A minibinder for bacterial ferredoxin

The target is a bacterial ferredoxin, a member of a family of small iron-sulfur proteins that carry electrons.

Target sequence: MPKLRIKVDRDLCIGAASCVTVAPIYFALNSDNKAYPKEPGLPDEPTVHERVIEVSDSEKEAILLAAQSCPTLAIFIHDEETGEQIFPSV

Starting design, an 88-residue helical minibinder: GGPDSPEDRREVEERGRTNIARVKYLLSRLGKMDLSRAEFAKIAKAFVDAYAFALEMLIKALGDSSLFEIRDRVKREQEALAREFLAQ

Predicted complex (target, then binder):
Amino acid sequence: MPKLRIKVDRDLCIGAASCVTVAPIYFALNSDNKAYPKEPGLPDEPTVHERVIEVSDSEKEAILLAAQSCPTLAIFIHDEETGEQIFPSV
Amino acid sequence: GGPDSPEDRREVEERGRTNIARVKYLLSRLGKMDLSRAEFAKIAKAFVDAYAFALEMLIKALGDSSLFEIRDRVKREQEALAREFLAQ
Repeated sequence: MPKLRIKVDRDLCIGAASCVTVAPIYFALNSDNKAYPKEPGLPDEPTVHERVIEVSDSEKEAILLAAQSCPTLAIFIHDEETGEQIFPSV
Repeated sequence: GGPDSPEDRREVEERGRTNIARVKYLLSRLGKMDLSRAEFAKIAKAFVDAYAFALEMLIKALGDSSLFEIRDRVKREQEALAREFLAQ
């Protein structure tokens, strides 16, 4: 299963919330109206802006679309095992 | 800028064009997913609303409320795109 490192840059995030609509089990807004990554089945930790989660290929595609949808490109995704930056693409 | 800054208007116009292209790309990606029409419509609306909000934030930062007409026009164009993808 893909192992992703998901980071939300809180300086770039404006709270547009498209990521939450695209992938609601992996993203939520905190009280400062900033997105944060979630891990399914664990308590929400709104102060944690970076997480490593294992996901299916279809869940990976939803997380990628959520990141791509962000108008300020505040969401960064790396393959945890290889260190490759998956999004944004260089 | 202040009111009637041509540089500010140019910046918002260019961001609007870029946003339309980005939303069109996102809609094409969404259309390749196995989604119901209702799920597509919900997420497509979220794309449009997110990009309208981002343009609103830029305009507020520039301090020229006349530029909200550009945000409104861009949003209508993006809504039309979303409707076109739904009709396919």

The site on the target combines helical residues S18, T21, V22, E61, A62, L65, Q68 and S69 with loop residues I14, A16, C70, P71 and L73. All structures and outcomes here come from computation, and no affinity has been measured. Each variant mutates the running best binder, initially the starting design.

The first variant makes A50N and F53Y in binder helix 2, where A50 rests on target A16 and P71, and F53 on target I14 and A16. Predicted affinity falls sharply. No reliable pose emerges, possibly because both mutations bring polar groups to a nonpolar patch.

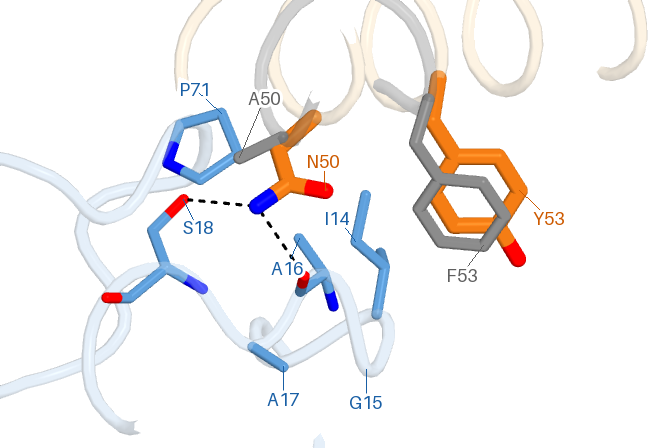
A50N and F53Y near target I14, A16 and P71, with old side chains gray, new ones orange and target residues blue. In every panel, a dashed line is a polar contact in that particular model; the discussion ignores those that don't recur across predictions.

Y25T and L26E alter helix 1, where Y25 grazes target Q68 and L26 lies against target Q68 and S69. The pair is predicted to destabilize the complex greatly. The binder's placement becomes uncertain, and the cost of partly burying a charge in place of leucine may contribute.

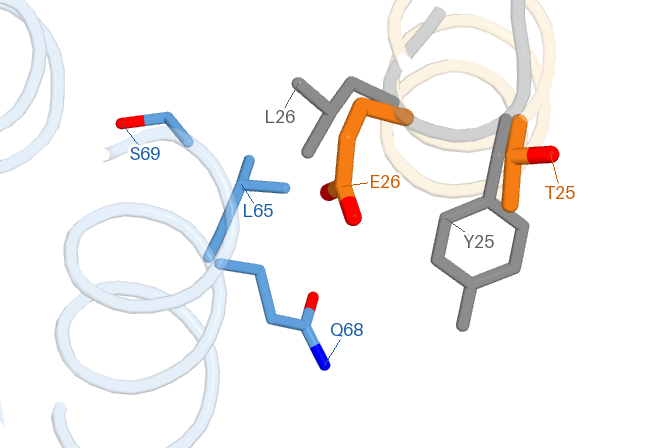
Y25T and L26E, overlaid on the earlier pose beside target L65, Q68 and S69.

R22G comes with I43N. In helix 1, R22 hydrogen-bonds to the target backbone at C70 and P71 and leans on P71 and L73, while I43 in helix 2 brushes target T21 and V22. The change is computed to be highly unfavorable. No dependable pose remains, plausibly because glycine cannot reach the target loop and also loosens the helix.

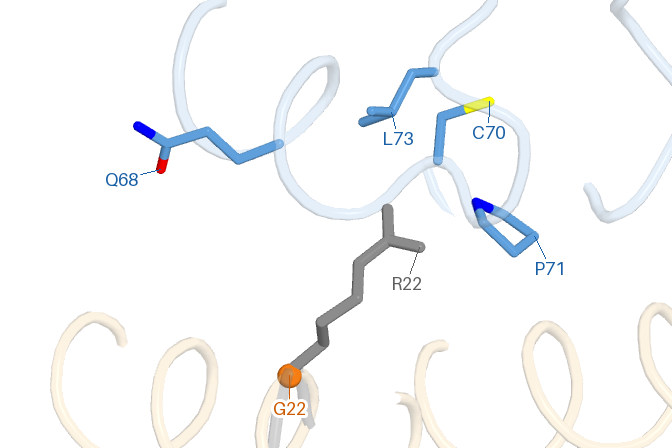
R22G, overlaid on the earlier pose near target C70, P71 and L73.

R22I, F47G and F53Q replace that arginine and two aromatic residues: F47, which sits against target V22, L65 and S69, and F53, which covers target I14 and A16. The modelled interface deteriorates severely. The binder has no clear position, and the loss of so much nonpolar surface is a likely contributor.

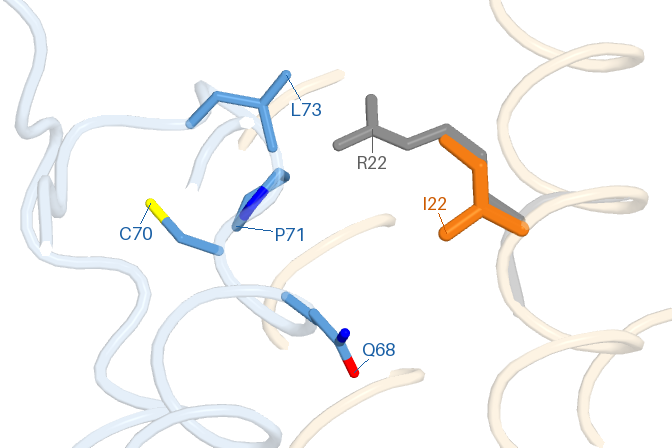
R22I, superimposed on the earlier pose beside target C70, P71 and L73.

R22M and I43Y revisit the arginine at the target's P71 loop and the isoleucine near target T21 and V22. Predicted affinity drops steeply. Y43 settles against those two residues and binder M33 gains target L65, but M22 makes no lasting contact and binder Y51 loses target S69. The added packing apparently cannot offset these losses.

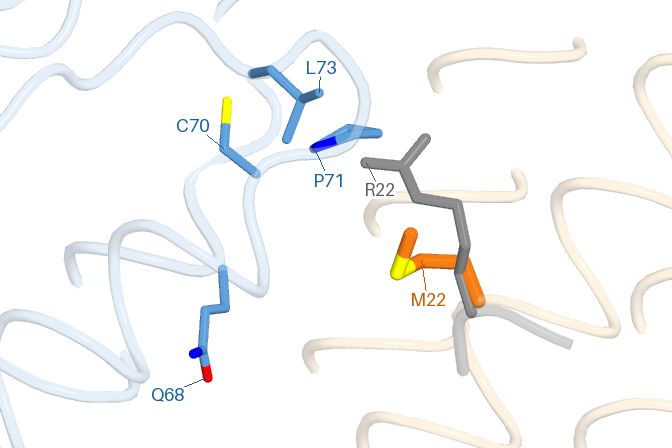
R22M with target Q68, C70, P71 and L73.

R22H and A50I change two neighbors of target P71, the alanine also touching target A16. Together they are predicted to destabilize the complex strongly. The pose is unresolved; histidine may be too short to replace arginine, and branched isoleucine may crowd a close approach.

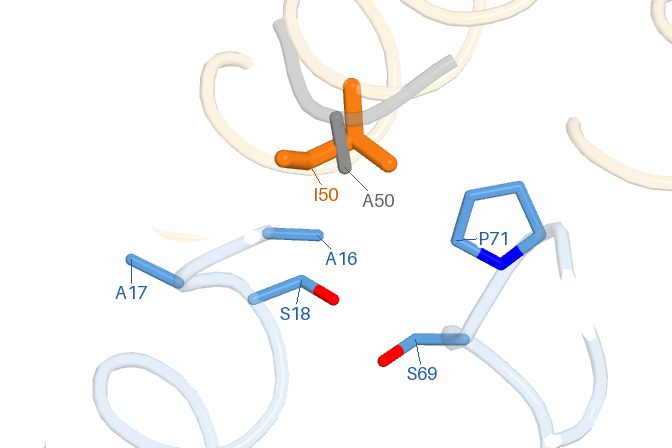
A50I among target A16, S18, S69 and P71.

The next variant combines L26I, R29P and K42R. L26 meets target Q68 and S69, R29 in helix 1 forms a salt bridge with target E61 and a hydrogen bond to Q68, and K42 in helix 2 rests on target T21. The modelled interface deteriorates markedly. R42 bonds to the T21 backbone and some packing appears elsewhere, but I26 only skims the target, P29 has no stable contact, and binder Y51 loses target S69. Proline cannot keep the salt bridge and probably distorts the helix.

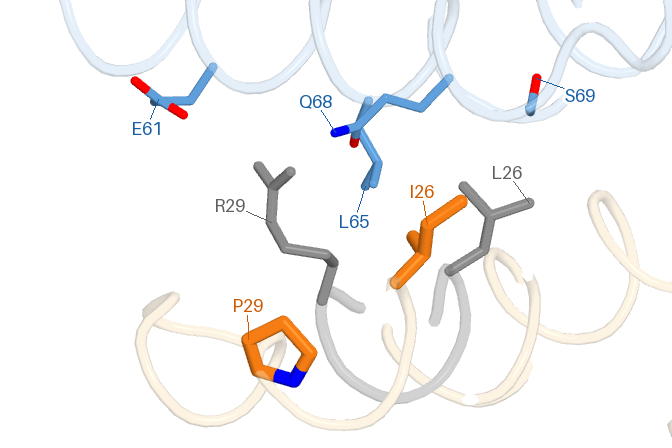
L26I and R29P opposite target E61, L65, Q68 and S69.

R29E reverses the charge facing target E61, while Y51Q replaces a helix 2 tyrosine that bonds to the target's S69 backbone and contacts S69 and P71. Predicted affinity falls a long way. E29 just reaches target L65, and Q51 only grazes the tyrosine's former partners. Charge repulsion and lost ring packing are both plausible causes.

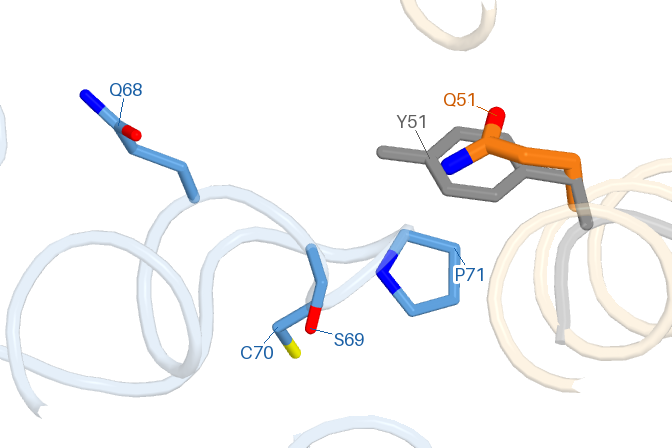
Y51Q beside target Q68, S69, C70 and P71.

Y25Q, R29H and K42F change the light contact with target Q68, the bridge to target E61 and the packing on target T21. The set is computed to be very unfavorable. F42 still meets T21, but Q25 disengages and H29 merely brushes Q68, suggesting that histidine lacks the reach and charge of arginine.

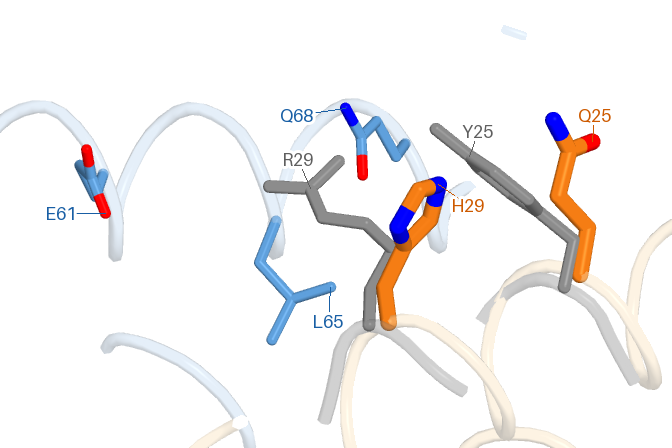
Y25Q and R29H with target E61, L65 and Q68.

L26M, R29Q and K42S replace side chains that touch target Q68 and S69, E61 and Q68, and T21, respectively. A large fall in predicted affinity follows. There is no trustworthy pose, though removing two positive charges may weaken attraction to this acidic target.

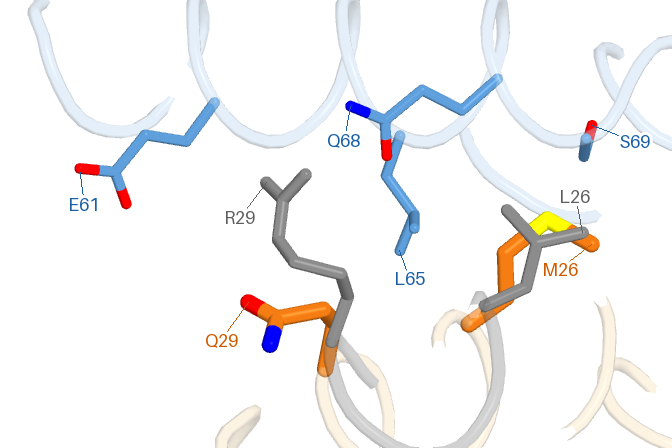
L26M and R29Q near target E61, L65, Q68 and S69.

F47Y adds a hydroxyl to the ring against target V22, L65 and S69, and A50G removes the methyl against target A16 and P71. The modelled interface deteriorates badly. Docking becomes uncertain, perhaps because the hydroxyl is hard to bury or glycine weakens helix 2.

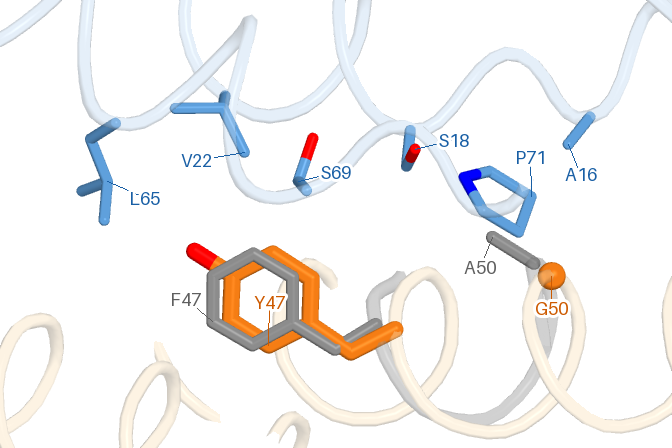
F47Y and A50G with target A16, V22, L65, S69 and P71.

L26W, A46L and F53H alter the contacts with target Q68 and S69, T21, and I14 and A16, respectively. They are predicted to destabilize the complex severely. No convincing pose is found, and the larger residues at binder positions 26 and 46 may hold the helices off the surface.

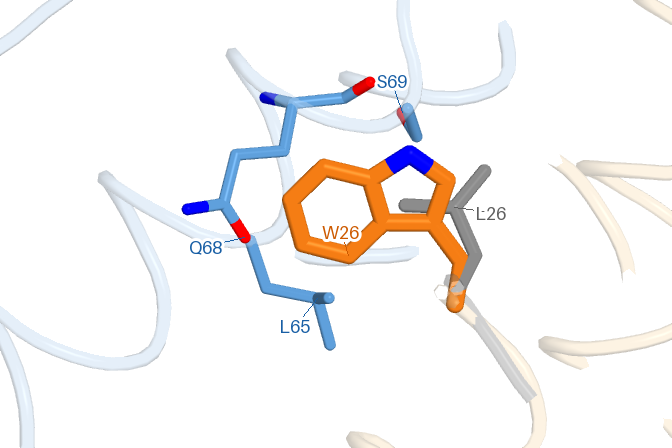
L26W, overlaid on the earlier pose near target L65, Q68 and S69.

L26F, A46M and F53L change those same contacts using only nonpolar side chains. Predicted affinity falls heavily. The arrangement is again unresolved, which suggests that shape matters here as well as hydrophobicity.

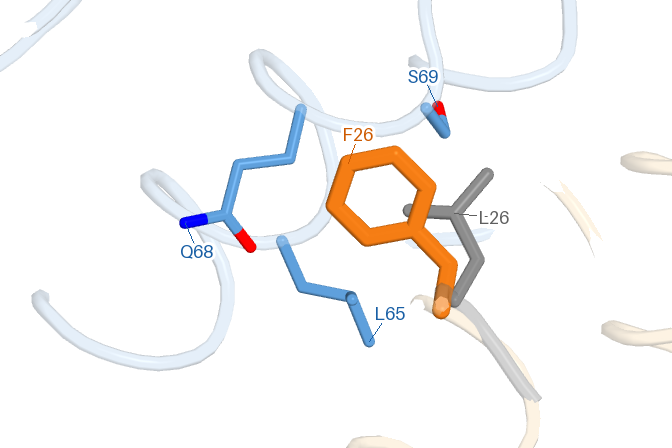
L26F, superimposed on the earlier pose near target L65, Q68 and S69.

L26H and R29M replace the helix 1 pair that engages target E61, Q68 and S69. This is computed to be strongly unfavorable. The binder cannot be placed reliably, possibly because methionine offers no salt bridge and histidine poorly mimics leucine.

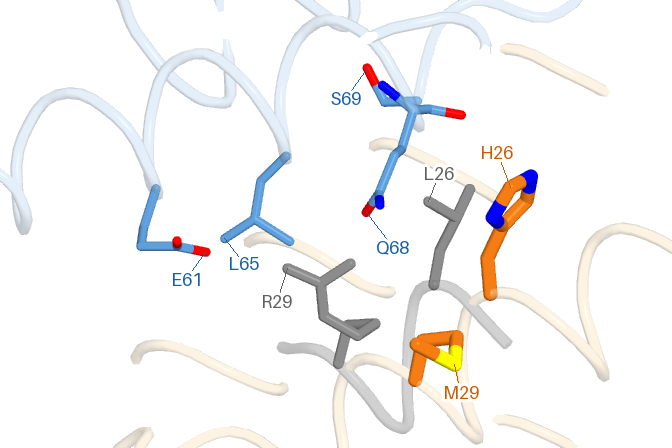
L26H and R29M facing target E61, L65, Q68 and S69.

Y51H changes the tyrosine at target S69 and P71, and Q78M changes a helix 3 residue with no regular target contact. Predicted affinity rises, and this variant becomes the running best. H51 keeps the P71 packing without the bond to S69. Binder R22 gains a bond to the target's Q68 backbone and A46 gains target S18, while A50 loses target A16. A smaller ring may let the helices settle differently, but similar shifts accompany R29E with Y51Q, and an indirect effect of M78 cannot be excluded.

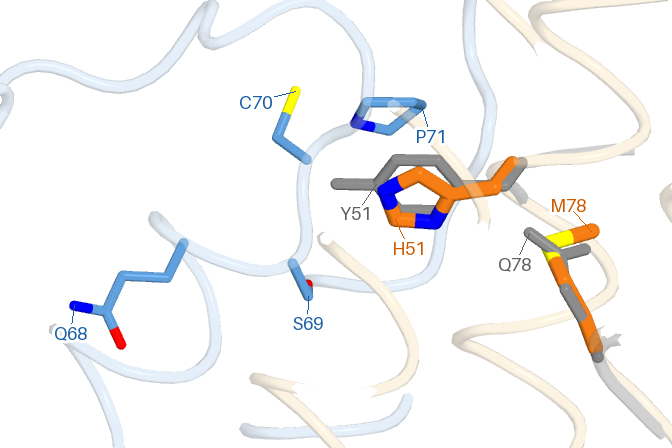
Y51H and Q78M, shown with target Q68, S69, C70 and P71.

On that background come R29E and L30P. R29 now lies against target L65 as well as bonding to E61 and Q68, and L30 lightly touches L65. The modelled interface deteriorates drastically. No credible pose results, consistent with repulsion from target E61, a proline disrupting helix 1, or both.

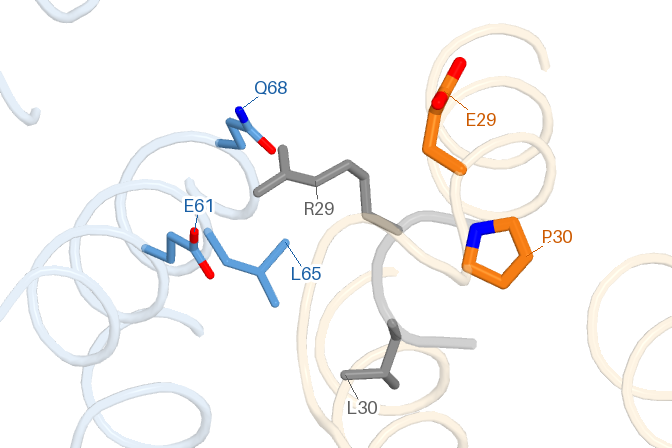
R29E and L30P near target E61, L65 and Q68.

N19Y in helix 1, L35Y in the following loop and F40K in helix 2 all replace residues without a persistent target contact. The trio is predicted to stabilize the complex and is carried forward. Y35 hydrogen-bonds to the target's V22 backbone, Y19 grazes target P71, and K40 stays unengaged. Binder M33 now nestles against target E61, A62 and L65, while R22 gives up its bonds to target Q68 and C70. Recruiting the binder loop may explain the gain, although no mutation is tested alone.

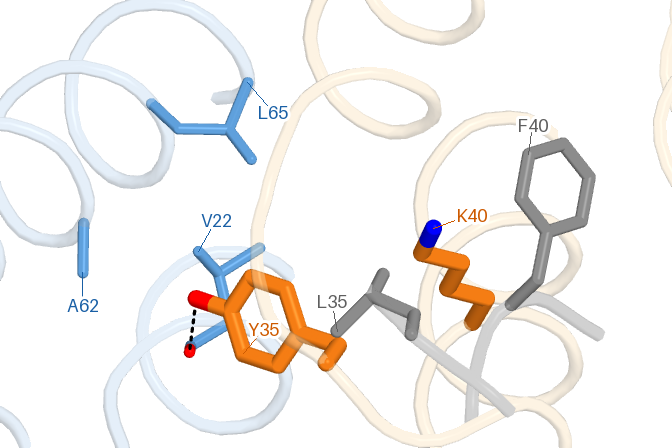
L35Y and F40K with target V22, A62 and L65.

L26F and M33K change the leucine on target Q68 and S69 and the loop methionine on target E61, A62 and L65. Predicted affinity falls far below that of the running best. K33 forms a salt bridge with E61, and F26 and Y35 move onto L65, but binder Y35 and F47 lose target V22 and I43 loses target T21. The new charge pair seems a poor exchange for the original fit.

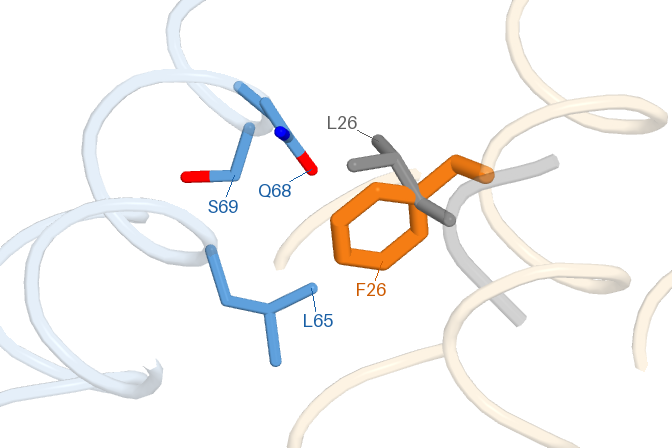
L26F beside target L65, Q68 and S69.

The best design overall carries N19Y, L35Y, F40K, Y51H and Q78M. Its interface is modelled with confidence, and its predicted affinity is far above that of the start.

Final sequence: GGPDSPEDRREVEERGRTYIARVKYLLSRLGKMDYSRAEKAKIAKAFVDAHAFALEMLIKALGDSSLFEIRDRVKREMEALAREFLAQ

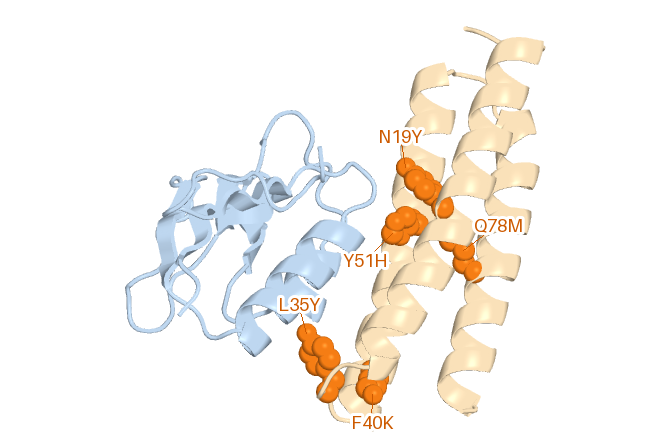
The final complex, with the target pale blue, the binder pale orange and side chains that differ from the start as orange spheres.

The predictions favor a largely nonpolar face on binder helix 2: I43 on target T21 and V22, F47 on target V22, L65 and S69, and F53 on target I14 and A16. Small side chains lie among them, with A46 against target S18 and T21, and A50 and A54 against target P71. A ring at binder position 51 also suits P71, and tyrosine's hydrogen bond there appears dispensable. On helix 1, the favored residues are R22 reaching the target's P71 backbone, L26 fitting against target Q68 and S69, and R29 pairing with target E61. In the binder loop, nonpolar M33 and hydrogen-bonding Y35 extend the interface.

Because every variant carries several mutations, these preferences for single positions are inferences. The predictions argue against replacing binder R22, L26 or R29, adding bulk at 46 or 50, adding polarity at 47 or 53, placing a charge at 33, or putting proline or glycine into the contacting helices.